Single and paired replacements in a minibinder against AlpA

The starting design was an 88-residue helical minibinder modelled against the prophage CP4-57 regulatory protein AlpA from Vibrionaceae. The structures and binding effects described here were all predicted by computation, and none was measured.

Target sequence: MFLSSPQSSLLRSAQAASVLGVSKATLYKHIQMGILPASIKMGPGSVAWLESELDAVISARIAGYSESDIKELVSQITAQRKLSFKEAK

Starting binder: SRRIRQIFTEALEQLISENTSLVSPAQARELRRILQEALERHGDDVPAIMRSVLRELRKAGLPESVVIIAAAAVFMAEYDVIEEGLLN

Backbone model:
């Protein structure tokens, strides 16, 4: 995958909702329920979602994971963000 | 300030309208009151609006499902304010 600019893997809220097949309102509801990863702050006045993280959740849903399994996956996704940051230091 | 108020109000109404099975009319009135008080108190100070609403939601004694819906609305509104370039 060498075709993508950095922006092809970063989604705004409308794009994130579209990838998931839900309204923006539902996107935010699911984030608050802990079944979707929250946005990443990209800088002053800028937030985005990682497409790969959303794809991981979609794949788990397709595989028939329970809601509690999805919450655990989202927790692991969020934890992995911090681990990747620490390794980069 | 009028646009920020509109964004927050519309976000709350959208979340309520999509969740009528979980949010009673009385609960919707309470959510509107909480938001309106925060908007009147804090004007264009979006971080303060967010803190005020989230604090009042924790105190209101509302079911978790209703709190989730209201929190979703204000985070969606915050993002829309940012996207429109209205955050100072």
């Amino acid at each position: 995958m060498f075709l993508s600019s950095p922006q092809s893997s970063l989604l705004r809220s409308a794009q994130a909702a579209s990838v998931l097949g839900v309204s923006k309102a539902t996107l935010y509801k699911h984030i608050q329920m802990g079944i979707l990863p929250a946005s990443i702050k990209m800088g002053p006045g800028s937030v985005a979602w990682l497409e790969s993280e959303l794809d991981a959740v979609i794949s788990a849903r397709i595989a028939g994971y329970s809601e509690s399994d999805i919450k655990e996956l989202v927790s692991q996704i969020t934890a992995q963000r911090k681990l990747s940051f620490k390794e980069a230091k | 300030s009028r646009r920020i108020r509109q964004i927050f109000t519309e976000a709350l109404e959208q979340l309520i309208s999509e969740n009528t099975s979980l949010v009673s009319p009385a609960q919707a009135r309470e959510l509107r009151r909480i938001l309106q008080e925060a908007l009147e108190r804090h004007g264009d100070d979006v971080p303060a609006i967010m803190r005020s609403v989230l604090r009042e939601l924790r105190k209101a004694g509302l079911p978790e499902s209703v709190v989730i819906i209201a929190a979703a609305a204000v985070f969606m509104a915050e993002y829309d304010v940012i996207e429109e370039g209205l955050l100072n």

The binder rested on the target mainly through its fourth helix. Its Ile68, Ala71, Ala72, Phe75 and Met76 covered a helical stretch of the target running from Lys24 to Met33. Further along, binder Tyr79 and Ile82 reached the target's loops, while Asp80 and Glu83 formed salt bridges with target Lys24 and Arg12, respectively. From the first helix, Gln14 and Leu15 lay against target Ala25, and Glu18 hydrogen-bonded to target Ser23 and Thr26. Binder Asn19, just past that helix, hydrogen-bonded to target Lys29.

Each design was compared with the parent sequence, meaning the best one up to that point.

Design 1. L54R left predicted binding about where it was. Position 54 lay in the binder's third helix, and neither leucine nor arginine made lasting contact with the target there. Binder Tyr79 lost its packing against target Trp49, with no evident cost. The starting design remained the parent sequence.

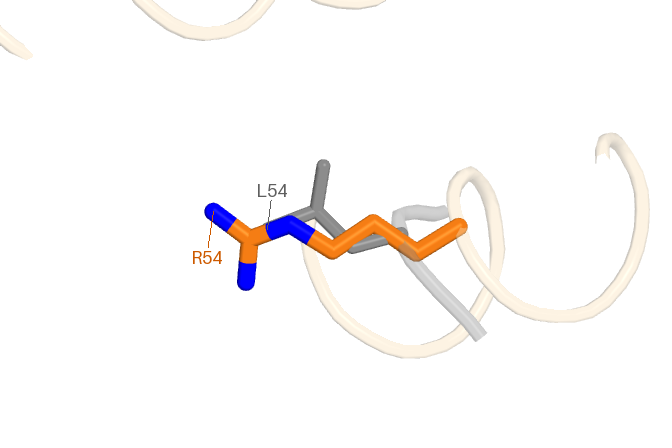
L54R, with no target residue near enough to draw; close-ups show the old side chain in gray, the new one in orange and target residues in blue. Throughout, dashed lines are the polar contacts of just the one model drawn; the text goes by what most predictions agree on, which may be fewer bonds.

Design 2. A72E came out far behind in the prediction and was dropped. Binder Ala72 had sat against target Tyr28 and Lys29, whereas the glutamate version had no reliable placement. A nearby lysine might seem to invite an acid, but the space was probably too tight for a long, charged side chain.

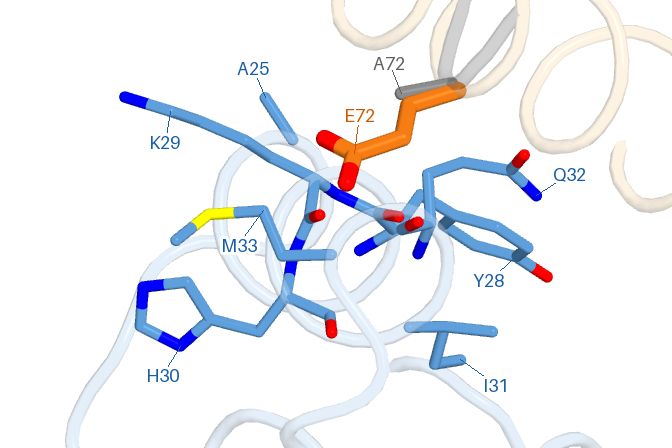
A72E overlaid on the parent's pose, near target Tyr28, Lys29 and Gln32.

Design 3. E18D+E83L was a much poorer predicted binder, and neither replacement was kept. No convincing complex emerged. Aspartate kept the charge at binder position 18 but shortened its reach toward target Ser23 and Thr26, while leucine at 83 could not form the salt bridge to target Arg12. Either could have been responsible.

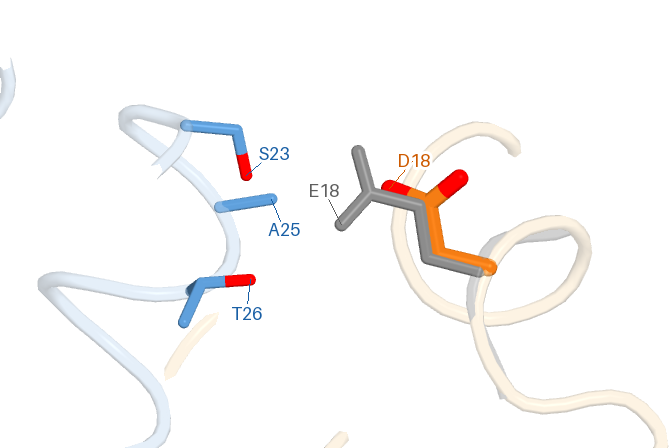
E18D overlaid on the parent's pose, beside target Ser23, Ala25 and Thr26.

Design 4. E18Q+I68M gave a large predicted loss and was discarded, with the binder's position left uncertain. Glutamine removed the charge facing the hydroxyls of target Ser23 and Thr26. Methionine put a more flexible chain where binder Ile68 had packed against target Gln32 and Met33. Both were conservative replacements, and their effects could not be separated.

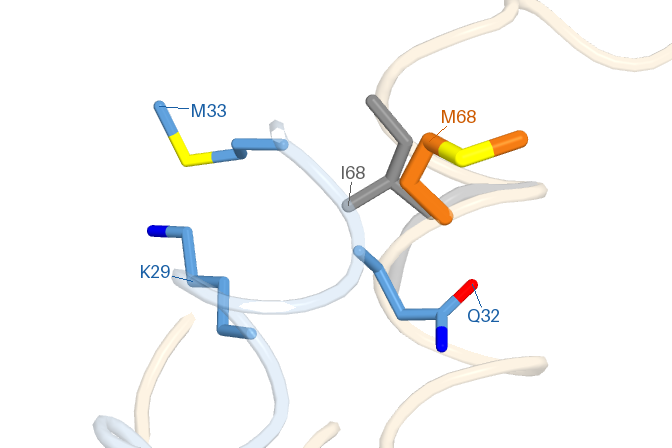
I68M overlaid on the parent's pose, with target Lys29, Gln32 and Met33.

Design 5. E18W was expected to reduce affinity sharply, so the parent sequence stood. Here binder position 18 changed alone, and no dependable pose was found. A carboxylate can accept hydrogen bonds from target Ser23 and Thr26, and a bulky indole cannot. Lost bonds, crowding or both may explain the result.

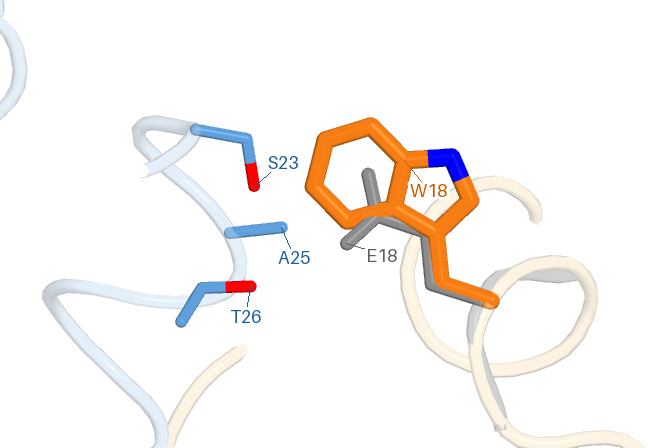
E18W overlaid on the parent's pose, next to target Ser23, Ala25 and Thr26.

Design 6. With E83Q, the binder fell far behind in the prediction, and the replacement was rejected. Binder Glu83 had paired with target Arg12, but the glutamine version could not be placed with confidence. Since glutamine is nearly the same size and still forms hydrogen bonds, the missing negative charge was the likeliest cause.

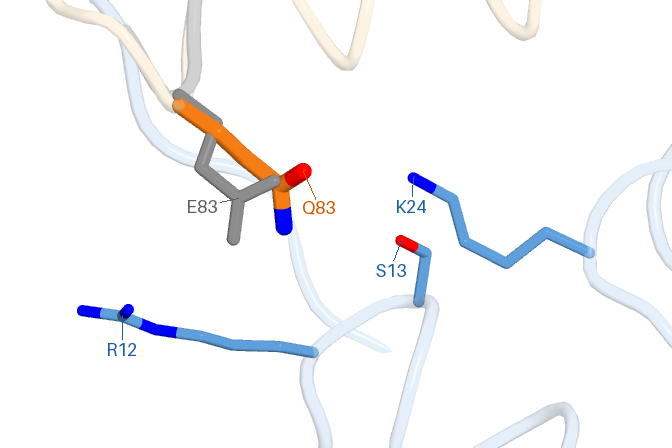
E83Q overlaid on the parent's pose, with target Arg12, Ser13 and Lys24.

Design 7. E18K+L22M also brought a large predicted loss and was set aside. Binder Leu22, in a loop, had made no consistent target contact, while lysine at 18 replaced the acceptor for target Ser23 and Thr26 with a positive donor. That made E18K the stronger suspect, though the pairing and the lack of a trustworthy pose left this unproven.

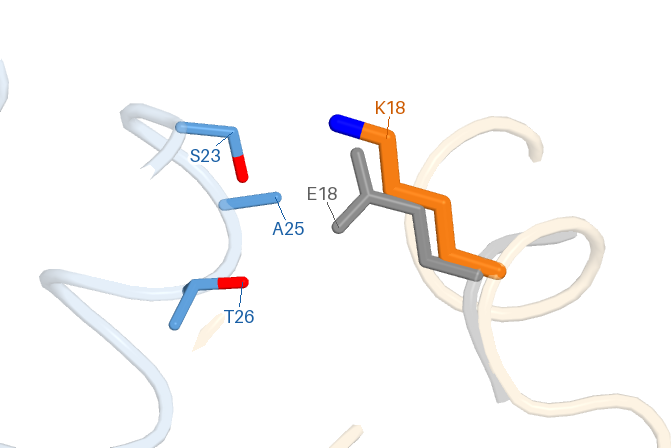
E18K overlaid on the parent's pose, facing target Ser23, Ala25 and Thr26.

Design 8. N19Y came out roughly level in the prediction and was not adopted. Binder Asn19 had hydrogen-bonded to target Lys29. Tyrosine instead packed against that lysine and hydrogen-bonded to target Thr26, and binder Ile69 also gained contact with Lys29. This loop position apparently had room for a ring, with the new contacts about balancing the old.

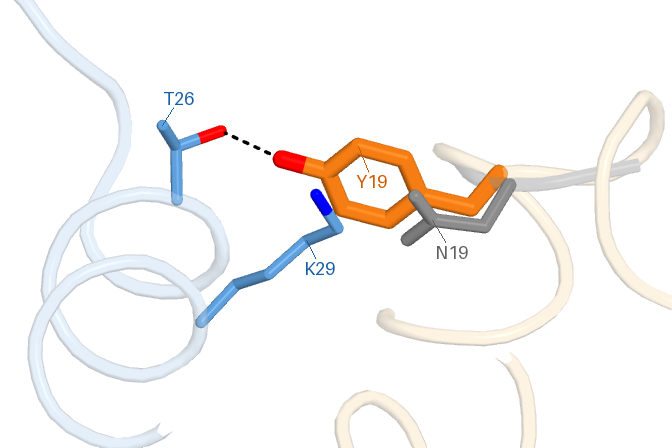
N19Y with target Thr26 and Lys29.

Design 9. M76E made a far poorer predicted binder, with no well-defined docking, and went no further. Binder Met76 had lain across target Lys24, Ala25 and Tyr28. Methionine suits a surface made of a lysine's carbon chain, a methyl group and an aromatic ring, and burying a carboxylate there was probably costly.

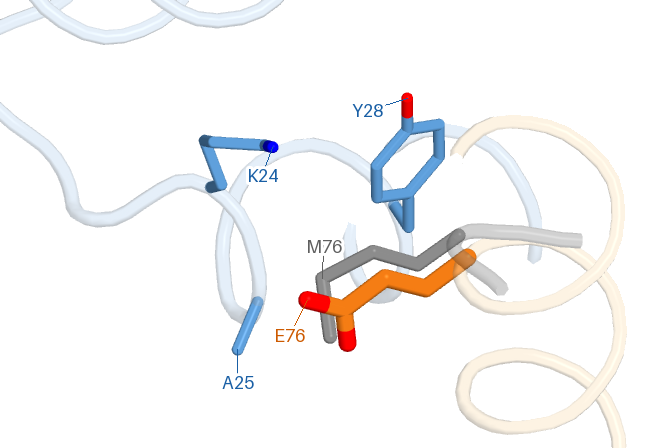
M76E with target Lys24, Ala25 and Tyr28.

Design 10. M76K came out behind in the prediction and was not kept either. The binder moved to a different pose, in which its Lys76 packed against target Gln80 and Leu83 and made a backbone hydrogen bond with Ser84, near the C-terminus. Together with design 9, this suggested that the original patch disfavored either charge at position 76.

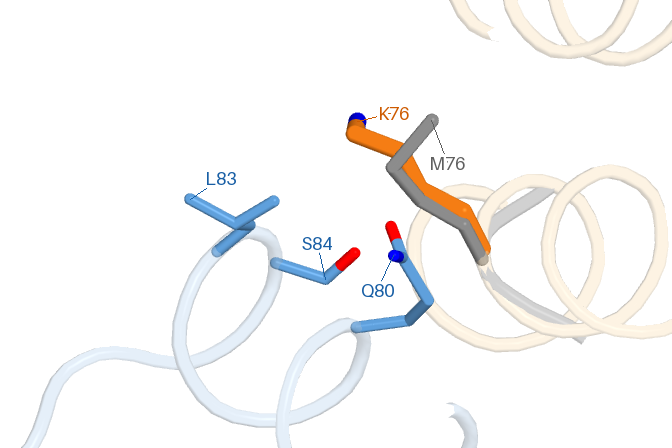
M76K with the two binders superimposed, beside target Gln80, Leu83 and Ser84.

Design 11. L54R+F75S produced a predicted gain and became the parent sequence. Binder Phe75 had packed against target Tyr28 and Gln32. Serine kept contact with Tyr28 and hydrogen-bonded to Gln32, while binder Arg54 again stayed clear of the target. Because L54R alone had been neutral, F75S was the probable source, although the two may have acted together. A small polar group may have fitted beside the glutamine better than a phenyl ring.

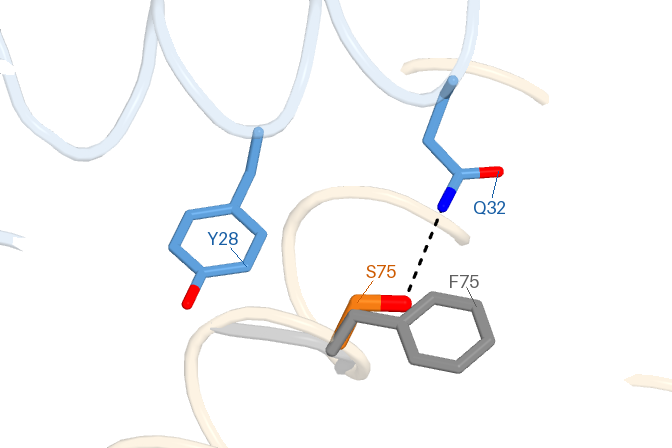
F75S with target Tyr28 and Gln32.

Design 12. N19E+A71I was a poorer predicted binder than the new parent sequence and was dropped. Binder Glu19 turned the hydrogen bond with target Lys29 into a salt bridge with added packing. Ile71 touched target Gln32, as alanine had, and binder Ile68 gained contact there too. However, the hydrogen bonds from binder Glu18 to target Thr26 and from binder Ser75 to Gln32 disappeared. The new contacts may have shifted the fit unfavorably, but neither replacement could be singled out.

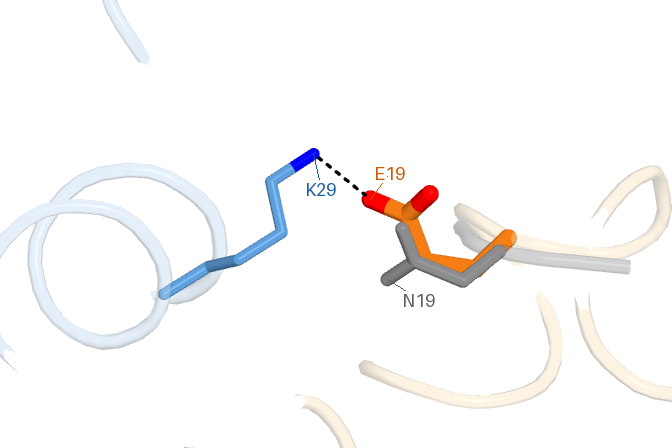
N19E beside target Lys29.

Design 13. S75H+M76H was expected to reduce affinity greatly and was not carried forward. It put two polar rings where binder Ser75 had met target Tyr28 and Gln32 and Met76 had covered target Lys24, Ala25 and Tyr28. No credible pose remained. The earlier sensitivity of position 76 made M76H a plausible cause, without clearing S75H.

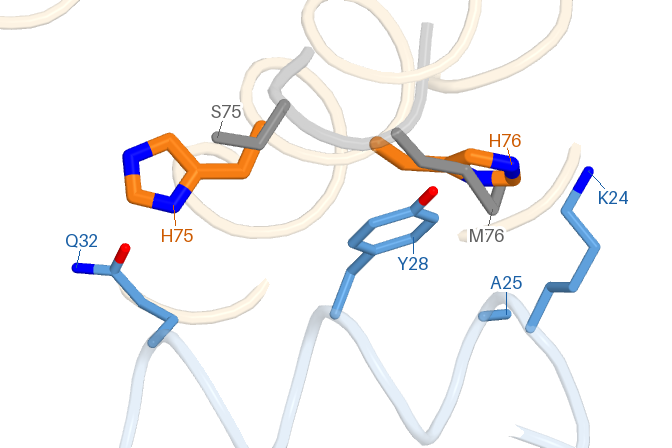
S75H+M76H with target Lys24, Ala25, Tyr28 and Gln32.

Design 14. Y79L+E83N finished far behind in the prediction, lacked a settled pose and was discarded. Binder Tyr79 had hydrogen-bonded to the backbone of target Ser13 and packed among Ser13, Tyr28, Val47 and Trp49. Leucine offered neither a ring nor a polar group, and asparagine removed the charge facing target Arg12. Given design 6, the replacement at 83 might have been enough by itself.

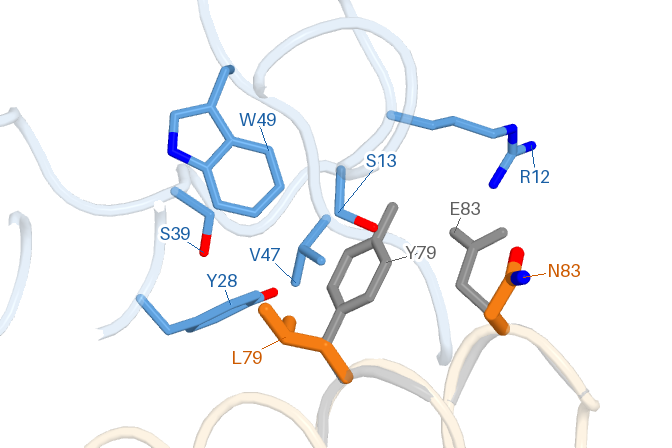
Y79L+E83N overlaid on the parent's pose, among target Arg12, Ser13, Tyr28, Val47 and Trp49.

Design 15. A large predicted loss followed A72F+Y79S, leaving the parent sequence in place. The binder docked differently, with its Phe72 against target Leu20, Ile58 and Arg61 and its Ser79 hydrogen-bonded to Arg61. Added bulk at 72 and a missing ring at 79 could each have spoiled the original fit along target Tyr28.

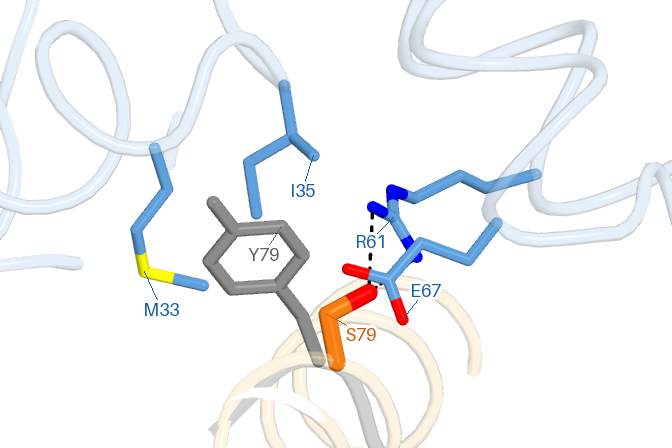
Y79S with the two binders superimposed, near target Met33, Ile35, Arg61 and Glu67.

Design 16. A72T yielded a much poorer predicted binder and was rejected. Even this modest enlargement of the residue facing target Tyr28 and Lys29 left the complex unresolved. Threonine is branched and less favorable in a helix than alanine, but the glutamate result pointed to limited space as the shared explanation.

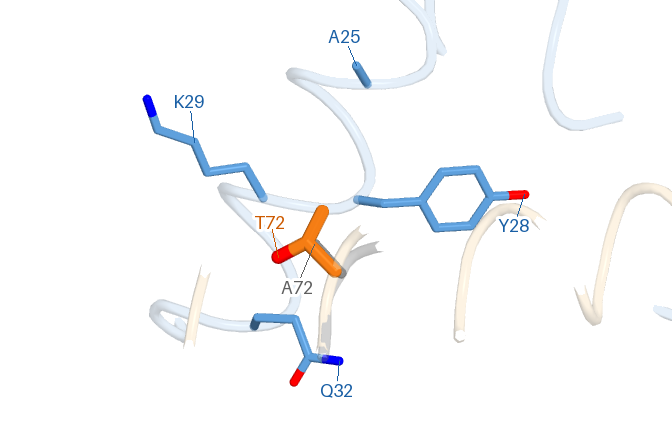
A72T with target Ala25, Tyr28, Lys29 and Gln32.

Design 17. E83A was expected to reduce affinity severely and was not retained. Alanine could not pair with target Arg12 as binder Glu83 had, and the binder again had no reliable placement. With both a small residue and a similarly sized amide faring badly, the carboxylate itself seemed to matter.

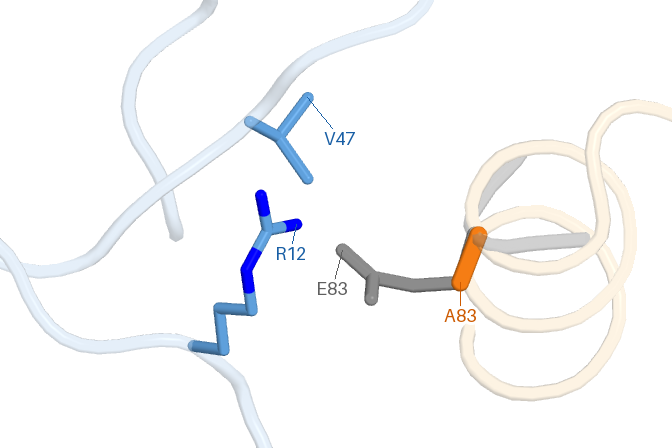
E83A overlaid on the parent's pose, near target Arg12 and Val47.

Design 18. A71S made no appreciable difference to predicted affinity, so the parent sequence kept alanine. Binder Ser71 lay against target Gln32 just as Ala71 had, and it added no hydrogen bond. The position apparently tolerated a small polar side chain without benefiting from it.

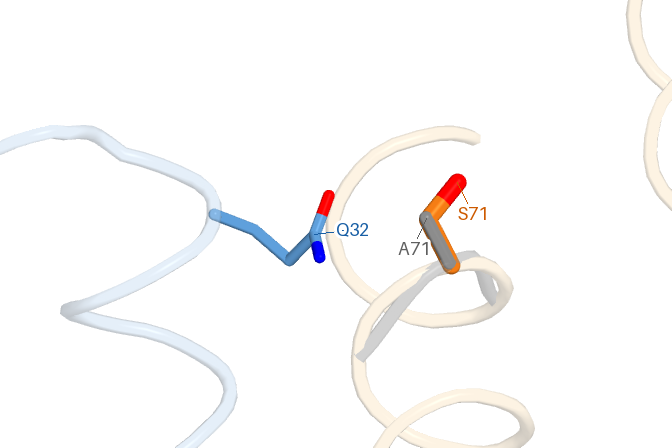
A71S beside target Gln32.

Design 19. Y79H came out ahead in the prediction and was kept. Binder His79 gave up tyrosine's contacts with target Ser13 and Trp49, but still packed against Tyr28 and Val47 and now hydrogen-bonded to Tyr28. Binder Ile82 gained contact with target Val47, suggesting that the smaller ring let this end of the helix settle closer. The hydrogen bond from binder Ser75 to target Gln32 was lost, so it was evidently dispensable here.

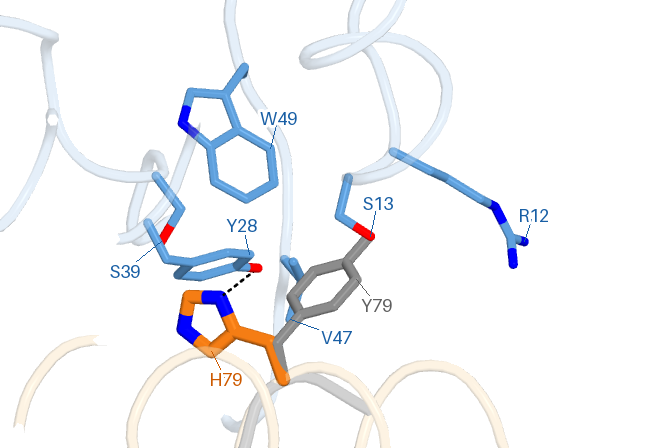
Y79H among target Arg12, Ser13, Tyr28, Ser39, Val47 and Trp49.

The best design overall carried L54R+F75S+Y79H. It was a far better predicted binder than the starting design, with a confidently modelled interface.

Final binder: SRRIRQIFTEALEQLISENTSLVSPAQARELRRILQEALERHGDDVPAIMRSVRRELRKAGLPESVVIIAAAAVSMAEHDVIEEGLLN

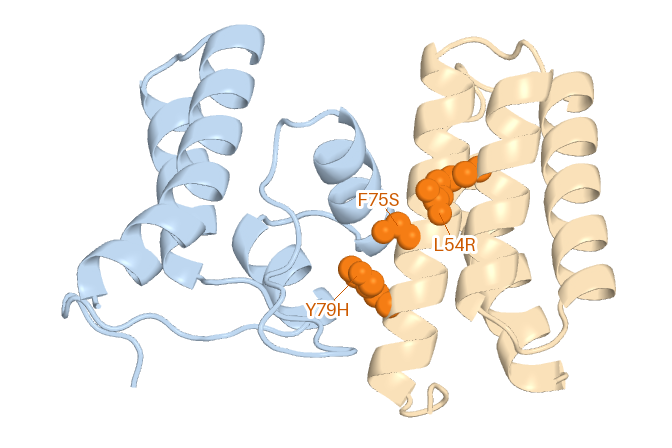
The final complex, with the target in pale blue, the binder in pale orange and side chains differing from the start as orange spheres.

For this target, the predictions favored a helix lying closely along target Tyr28. That meant alanine at binder position 72, methionine at 76 to cover target Lys24, Ala25 and Tyr28, and a compact, hydrogen-bonding ring at 79, where histidine outdid tyrosine. Serine was probably preferable to phenylalanine at 75, although it held no steady contact in the final model.

They also favored glutamate at binder positions 18 and 83. In the final complex, Glu18 hydrogen-bonded to target Ser23. Glu83 packed against target Arg12 and Val47 and hydrogen-bonded to the side chain and backbone of Ser13, so its value may extend beyond the original salt bridge. Binder Gln14, Leu15, Asp80 and Ile82 also made contacts but were never varied, and Ile68 was changed only in a pair.

The predictions left some freedom at binder positions 19, 54 and 71, which accepted tyrosine, arginine and serine, respectively. They argued against enlarging Ala72, placing a charge at 76, or giving up either Glu18 or Glu83.